# Nanobody designs against a Nocardia carrier domain-containing protein

Target, a carrier domain-containing protein from Nocardia: MTAAFVVGERVSEMFRRGLHVTEIDVDIPLLDYGLDSVRSAELVIELERAFGVEITDAEAAELYTARDVIDCVTTKMGHTGVGA

Starting nanobody, numbered sequentially rather than by an antibody scheme: EVQLVESGGGVVQPGGSLRLSCAASGFTFSNYVMYWYRQAAGIERELIASIIDDGSPYYVDSVKGRFTISRDNSENTMYLQMNSLRAEDTGLYYCAAVDAHEGSLAAMTDYWGQGTLVTVSS

Co-folded model of the target and the binder:
């Protein structure tokens, strides 16, 4: 299993819970599942806490799908250089 | 100027029906995802239903099977048919709109109506 696959499973579960849906297709726009300005802000906070990363406003502006989020988080976790 | 105006709220007995309307202006209605939210006293506003630009609906579990969301893009109007109403459905019902092409996790431009009151009481 790749790091992206592991992140993908965690992100998908987080979004199923946060958007109150039973399934997330990683390539379907999150807007289709009931995304609004409050929910989007809450999801960003949850992502930062769950993965120990910082997501700037500019980065969040490019996150339209769960795939976008998975790619973003995976890159940032690799960049942080997790020790030992 | 963007406007969303809800109508159709009122007082109804348990088991009754109401049909809400949301008349939209100031944007290209067919490009927007439309939502119904409700807010009971002392509780945060909650999503209850959405309908994407192609007409595909989504419902939260508490209203599934009882409520039907629909849209008429030729009249720039969204509807919520509410059947089998219960006391817990009482609240202020808002419509909201988000451009289908602006749905990122960044700050998004969402438009909101003023709300229409639904009271379910015997």
């Amino acid at each position: 299993m790749t790091a992206a696959f592991v992140v993908g499973e965690r992100v998908s579960e987080m979004f199923r819970r946060g958007l109150h849906v039973t399934e997330i297709d990683v390539d379907i726009p999150l807007l289709d599942y009931g995304l609004d300005s409050v929910r989007s802000a809450e999801l960003v906070i949850e992502l930062e806490r769950a993965f120990g990363v910082e997501i700037t406003d500019a980065e969040a502006a490019e996150l339209y799908t769960a795939r976008d989020v998975i790619d973003c988080v995976t890159t940032k976790m690799g960049h942080t250089g997790v020790g030992a | 100027e963007v406007q969303l105006v809800e109508s159709g709220g009122g007082v109804v007995q348990p088991g009754g029906s109401l049909r809400l309307s949301c008349a939209a202006s100031g944007f290209t209605f067919s490009n927007y995802v439309m939502y119904w939210y409700r807010q009971a006293a002392g509780i945060e506003r909650e999503l209850i239903a959405s309908i994407i630009d192609d007409g595909s609906p989504y419902y939260v579990d508490s209203v599934k099977g009882r409520f039907t969301i629909s849209r008429d893009n030729s009249e720039n109007t969204m509807y919520l048919q509410m059947n089998s109403l219960r006391a817990e459905d009482t609240g202020l019902y808002y419509c909201a709109a988000v451009d289908a092409h602006e749905g990122s996790l960044a700050a998004m431009t969402d438009y909101w109506g003023q709300g229409t009151l639904v009271t379910v009481s015997s």

All structures and changes in binding described here are computed predictions, not measurements.

## V33M + L105I

Q: What happens when the binder's Val33 in CDR1 becomes methionine and its Leu105 in CDR3 becomes isoleucine?

A: Predicted affinity is lower, so the starting nanobody remains the parent sequence. There, Val33 rests against target Leu31, while Leu105 sits among target Leu30, Leu35, Ser40, Val44 and Leu63. The new design cannot be placed reliably. Isoleucine branches closer to the backbone and may fit that pocket poorly, but either swap could be responsible.

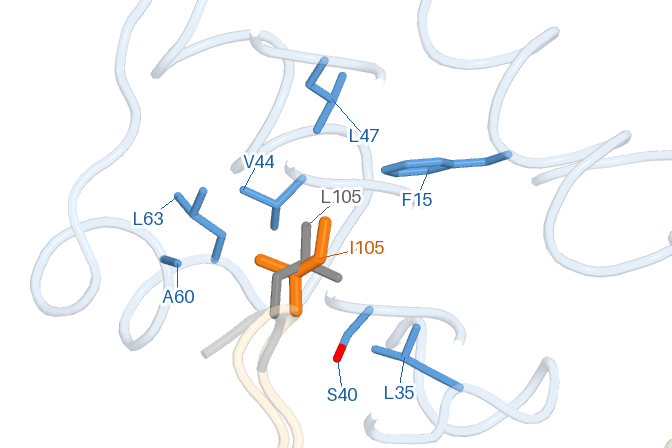
L105I is shown near target Leu35, Val44 and Leu63, with the old side chain gray, the new one orange and target residues blue. Only one of the repeated predictions is pictured each time, with dashes for its possible hydrogen bonds; the discussion ignores those that don't recur across predictions.

## Y58H + L105S

Q: How does the binder fare with histidine at CDR2 position 58 and serine at 105?

A: It comes out behind in the prediction. In the parent sequence, Tyr58 touches target Val21 and hydrogen-bonds to the backbone of target His20. The new contacts are uncertain. Histidine has less reach, and small, polar serine would leave Leu105's greasy pocket underfilled, so both may contribute.

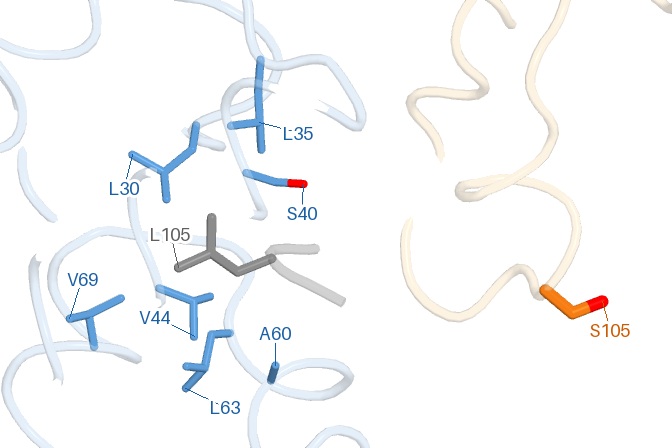
L105S is overlaid on the parent sequence's pose, among target Leu30, Leu35, Val44 and Leu63.

## P57T + A107L

Q: What follows from swapping the binder's Pro57 in CDR2 for threonine and Ala107 in CDR3 for leucine?

A: The result is a large predicted gain, and this design becomes the parent sequence. Ala107 has no lasting contact, whereas Leu107 lies against target Leu35, Asp36 and Ser37 and makes a backbone hydrogen bond to target Ser40. Nearby, binder Leu105 and Met108 give up target Leu35, and Met108 also leaves target Asp36.

Position 57 makes no steady contact before or after. Leucine covering surface that alanine cannot reach is therefore the likelier explanation, although neither swap is tested alone.

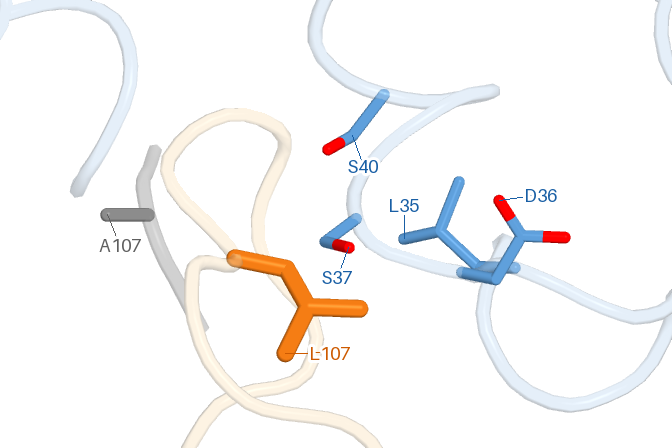
A107L is shown beside target Leu35, Asp36, Ser37 and Ser40.

## I52A

Q: What does trimming the binder's Ile52 in CDR2 to alanine do?

A: It is expected to enhance affinity, and the swap is carried forward. Both side chains only graze target Asp32. Elsewhere, binder Leu105 regains target Leu35, while binder Tyr35 loses its hydrogen bond to that residue's backbone. Less hydrophobic bulk beside a charged aspartate may help, but the contacts offer no clear explanation.

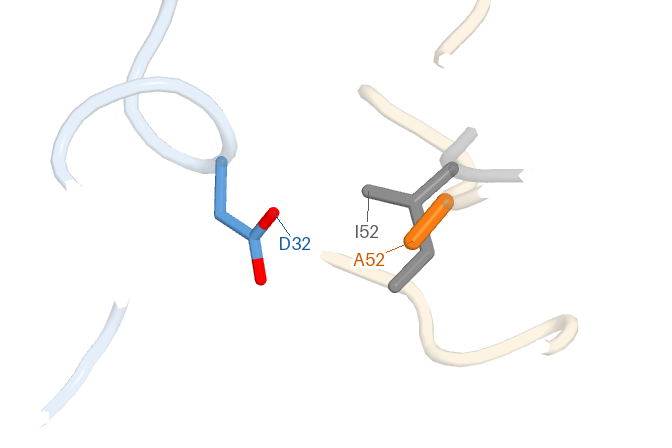
I52A is shown next to target Asp32.

## D110L

Q: How does leucine compare with the binder's Asp110 in CDR3?

A: Predicted affinity is far lower. Asp110 sits near the like charge of target Asp36, but it also hydrogen-bonds to both the side chain and backbone of target Ser37. The leucine design has no dependable modelled position. Its side chain cannot make those bonds, which probably matter more than any relief from repulsion.

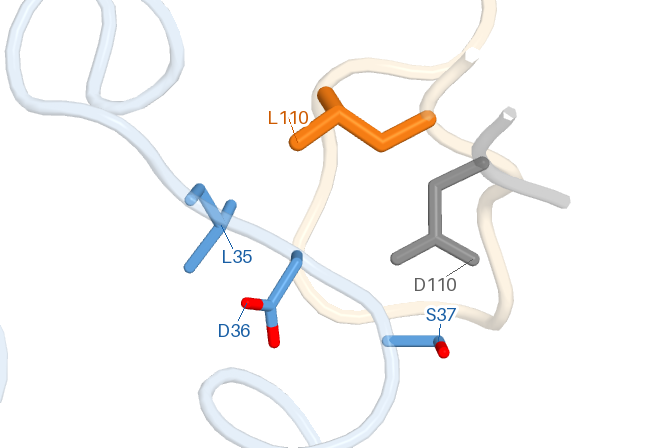
D110L appears with target Leu35, Asp36 and Ser37.

## G103R + L107R

Q: What if arginine replaces both Gly103 and Leu107 in the binder's CDR3?

A: The design is a much poorer predicted binder. Gly103 lightly brushes target Leu31, Leu35 and Tyr64, and Leu107 covers target Leu35 through Ser37. Where the arginines would sit is unresolved. Long, charged side chains could crowd the loop or spoil its packing, and this pair cannot separate their effects.

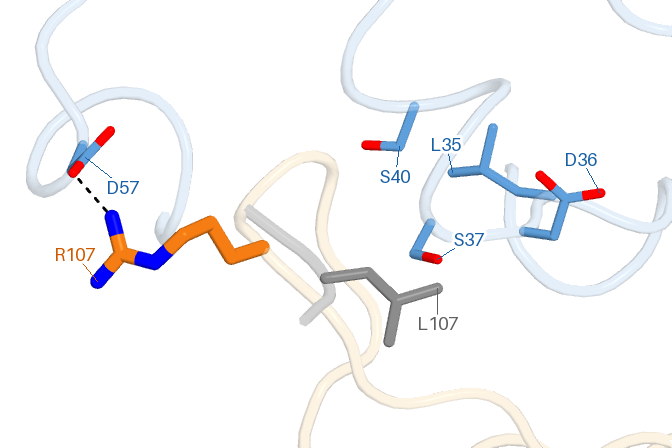
L107R is shown with target Leu35, Asp36, Ser37, Ser40 and Asp57.

## A100Y + L107D

Q: What is the effect of tyrosine at 100 and aspartate at 107, both in the binder's CDR3?

A: Together they bring a large predicted loss. Ala100 only skims target Leu31, and no trustworthy arrangement emerges after the swaps. Aspartate would trade Leu107's hydrophobic contact for a negative charge near target Asp36, a plausible penalty, though the bulky tyrosine may also interfere.

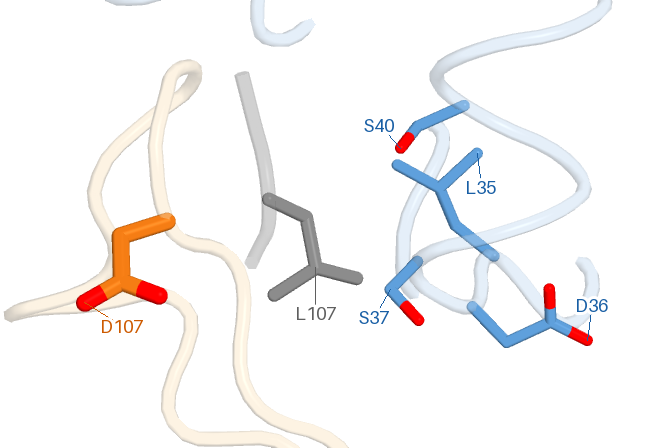
L107D is superimposed on the parent sequence's pose, beside target Leu35, Asp36, Ser37 and Ser40.

## S104W

Q: How does the design respond when the binder's Ser104 in CDR3 becomes tryptophan?

A: It comes out far behind in the prediction. Ser104 hydrogen-bonds to the backbone of target Ala60 and nestles against target Ala61 and Tyr64. With tryptophan, the binding geometry is uncertain. A large ring system probably cannot reproduce the close polar contact of serine's small hydroxyl.

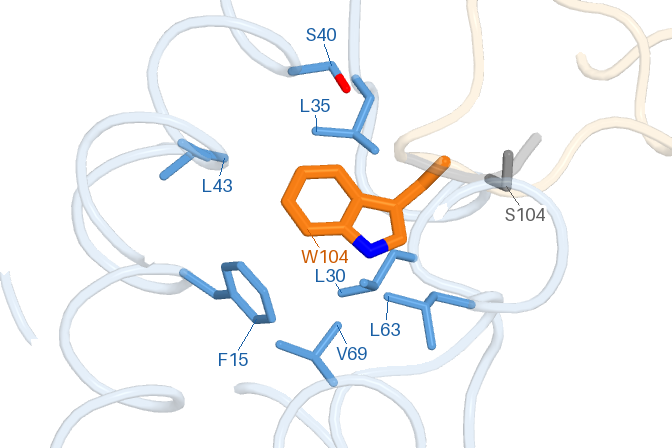
S104W is drawn with target residues including Phe15, Leu30, Leu35 and Leu63.

## Y58W

Q: What comes of enlarging the binder's Tyr58 to tryptophan?

A: The swap is expected to reduce affinity. Either ring lies against target Val21 and Tyr33, but a hydrogen bond between binder Asp61 and target Thr22 disappears. The larger ring may shift neighboring residues in this parent sequence without finding new partners of its own.

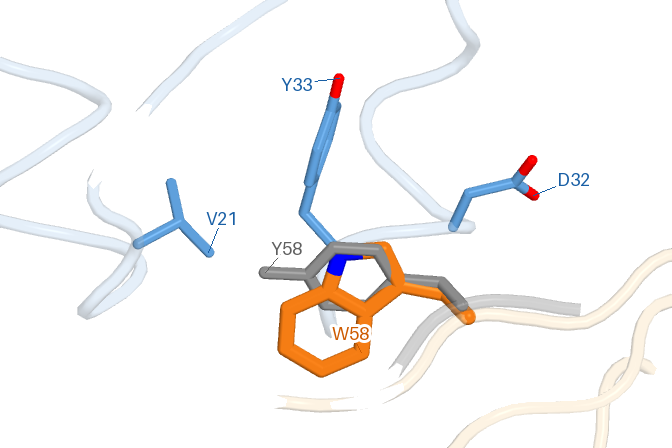
Y58W is shown near target Val21, Asp32 and Tyr33.

## G103R

Q: What does arginine at binder position 103 do on its own?

A: Predicted affinity falls sharply. Glycine's glancing contacts with target Leu31, Leu35 and Tyr64 give way to a complex that cannot be modelled with confidence. This swap is thus damaging even with Leu107 intact. The loop may need glycine's flexibility, or this largely nonpolar patch may not accommodate a bulky charge.

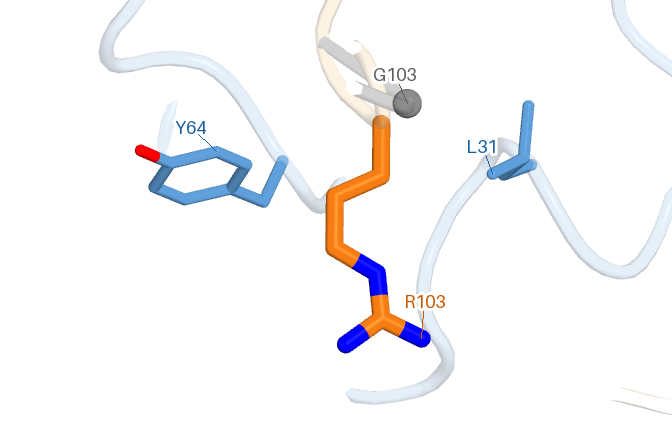
G103R appears beside target Leu31 and Tyr64.

## S104G + L107R

Q: Where does a binder with glycine at 104 and arginine at 107 stand?

A: It is a far poorer predicted binder than the parent sequence. Gly104 lacks serine's hydrogen bond to target Ala60 and only grazes the surface. Arg107 abandons leucine's contacts and just reaches target Asp57. Binder His101 also loses its backbone hydrogen bond to target Tyr64. New contacts from binder Tyr58 to target Asp32, and from binder Met108 to target Leu35 and Asp36, apparently cannot compensate. Either swap may contribute.

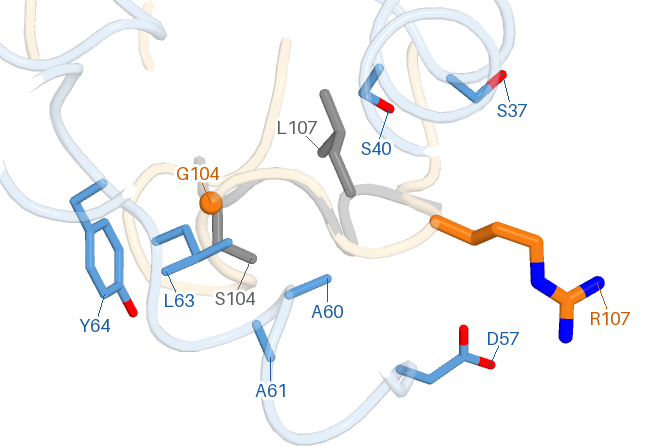
S104G + L107R is shown with target residues including Ser37, Asp57, Ala60 and Tyr64.

## Y58K

Q: How does lysine perform in place of the binder's Tyr58?

A: It gives a predicted loss. Lys58 keeps contact with target Tyr33 but leaves target Val21 for Ile28 and Asp32. Despite the opposite charge on Asp32, a flexible chain seems a poor substitute for a flat ring against Val21.

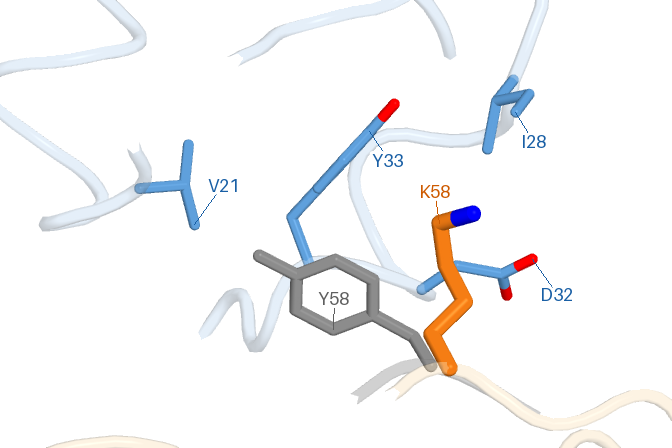
Y58K is drawn among target Val21, Ile28, Asp32 and Tyr33.

## L105F

Q: What happens when the binder's Leu105 grows into phenylalanine?

A: Predicted affinity is much lower. Phe105 keeps leucine's pocket neighbors and also reaches target Phe15, Leu43 and Val69. However, Leu105's backbone-to-backbone hydrogen bonds with target Ala60 and Leu63 are gone. Binder Ser104 also loses its bond to Ala60, and binder Leu107 slips off target Leu35 and Asp36. The ring appears to enter the pocket at the cost of displacing the loop, so touching more residues need not mean a better fit.

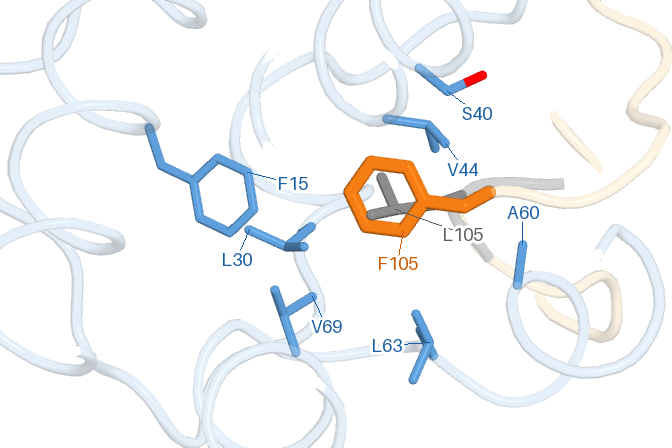
L105F is shown amid target residues including Phe15, Leu30, Ala60, Leu63 and Val69.

## M108V

Q: What results from swapping the binder's Met108 in CDR3 for valine?

A: The design comes out ahead in the prediction and becomes the parent sequence. Both residues make only faint contact with target Ser37, and the visible changes lie elsewhere. Binder Tyr35 in CDR1 leaves target Leu31 and Gly34 to hydrogen-bond with the backbone of target Leu35 and rest against target Asp36. The binder's framework Tyr37 gains a hydrogen bond to Asp36. The shorter valine may act indirectly, letting these tyrosines settle differently.

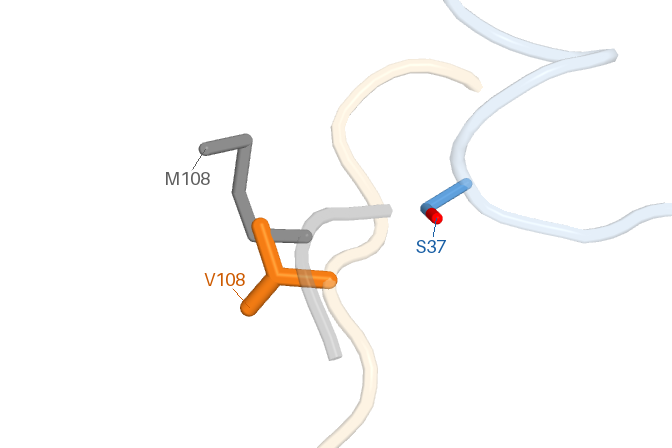
M108V appears next to target Ser37.

## L107H

Q: How does histidine compare with the binder's Leu107?

A: It is expected to reduce affinity greatly. Leucine's contacts with target Leu35, Asp36 and Ser37 vanish, and His107 finds no stable partner. Binder Tyr35 and Tyr37 shift from target Asp36 toward Gly34. Because this swap stands alone, it supports the idea that hydrophobic packing at 107 helps hold the interface together.

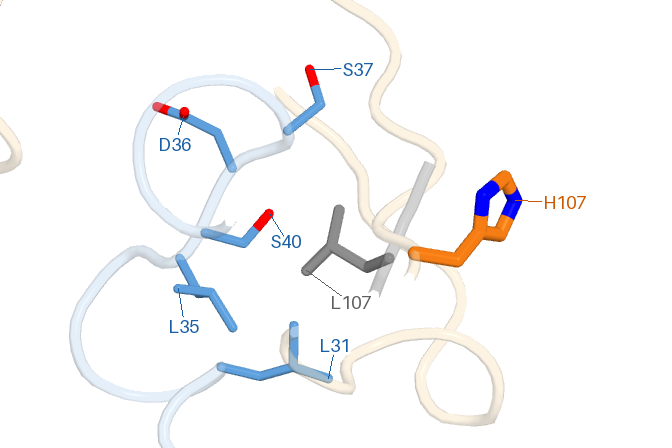
L107H is shown with target Leu31, Leu35, Asp36, Ser37 and Ser40.

## S104R

Q: What if the binder's Ser104 becomes arginine?

A: A large predicted loss follows. Arg104 still touches target Ala61 but loses the hydrogen bond to target Ala60 and the contact with target Tyr64. Binder Tyr35 and Tyr37 again release target Asp36, although binder Ser50 gains a bond to the backbone of target Asp32. As with tryptophan, the site seems to prefer a small hydrogen-bonding side chain.

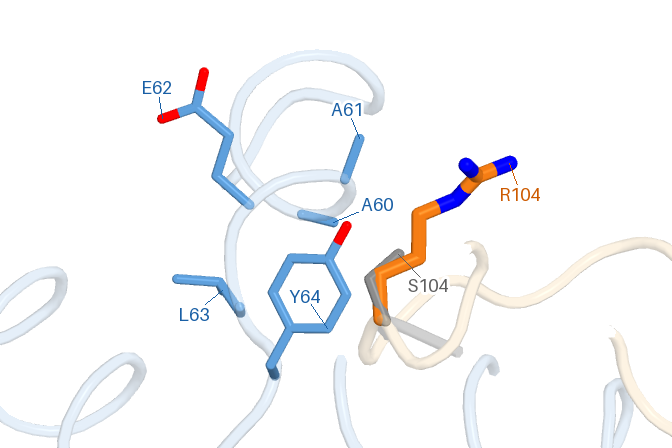
S104R is drawn along target Ala60 through Tyr64.

## Y58W with Val108

Q: How does tryptophan at binder position 58 fare now that the parent sequence carries Val108?

A: Predicted affinity is about the same, and tyrosine stays. Tyr58 now hydrogen-bonds to target Arg39 and the backbone of target Leu19, and lies against target Val21, Tyr33, Gly34 and Arg39. Trp58 keeps all but the Arg39 bond and the Val21 contact, while binder Leu47 gains contact with target Asp36. These changes may balance out. Given its earlier predicted loss, this swap's effect appears to depend on the surrounding interface.

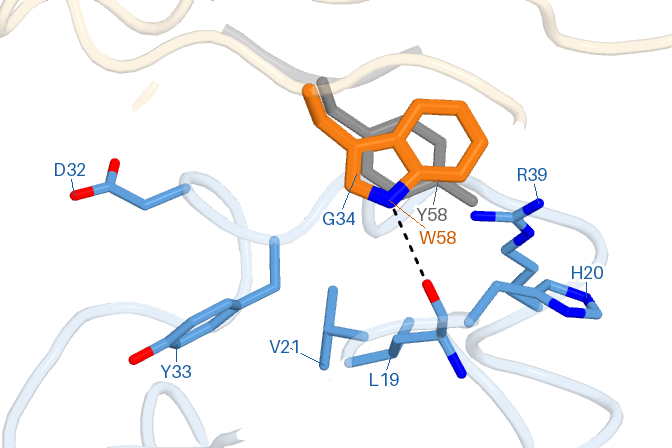
Y58W appears with target residues including Leu19, Val21, Tyr33 and Arg39.

## L105H + L107K

Q: What do histidine at 105 and lysine at 107 do to the binder?

A: They put it far behind in the prediction. The leucines fill the pocket around target Val44 and cover target Leu35 through Ser37, and without them no reliable placement is found. Polar or charged groups are probably costly to bury here, though each swap's share is unknown.

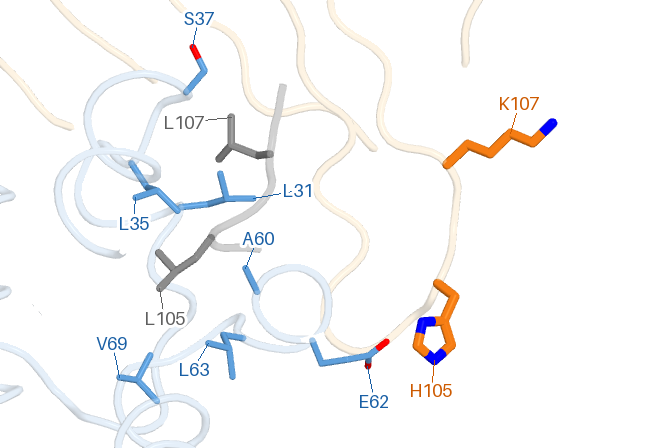
L105H + L107K is laid over the parent sequence's pose, near target Leu35, Ser37, Ala60 and Leu63.

## The overall best design

The top-ranked design carries I52A + P57T + A107L + M108V and is a far better predicted binder than the starting nanobody.

Its sequence: EVQLVESGGGVVQPGGSLRLSCAASGFTFSNYVMYWYRQAAGIERELIASIADDGSTYYVDSVKGRFTISRDNSENTMYLQMNSLRAEDTGLYYCAAVDAHEGSLALVTDYWGQGTLVTVSS

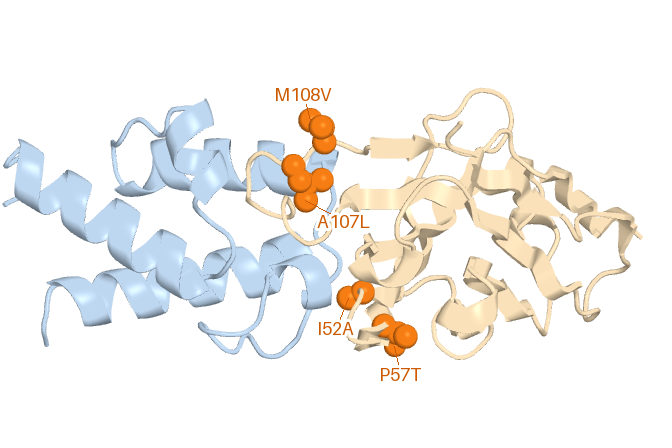
The whole final complex shows the target in pale blue and the binder in pale orange, with side chains that differ from the start as orange spheres.

## What this target wants from a binder

The predictions favor an interface built around CDR3. Binder Leu105 fills a hydrophobic pocket while its backbone bonds to target Ala60 and Leu63. Beside it, binder Leu107 covers target Leu35 through Ser37, and binder Ser104 supplies a small hydroxyl for the Ala60 backbone. Outside that loop, the binder's Tyr35, Tyr37 and Tyr58 add hydrogen bonds, with tryptophan at best matching tyrosine at 58. Smaller side chains are favored at the margins, with alanine at 52 and valine at 108.

The predictions disfavor arginine at binder position 103, bulky residues at 104, phenylalanine at 105, histidine at 107, lysine at 58 and leucine in place of Asp110. Every design with a charge at 107 or a polar residue at 105 also has lower predicted affinity, though each carries a second swap. Overall, they favor side chains sized to preserve the loop's packing and hydrogen bonds over those that simply reach more of the target.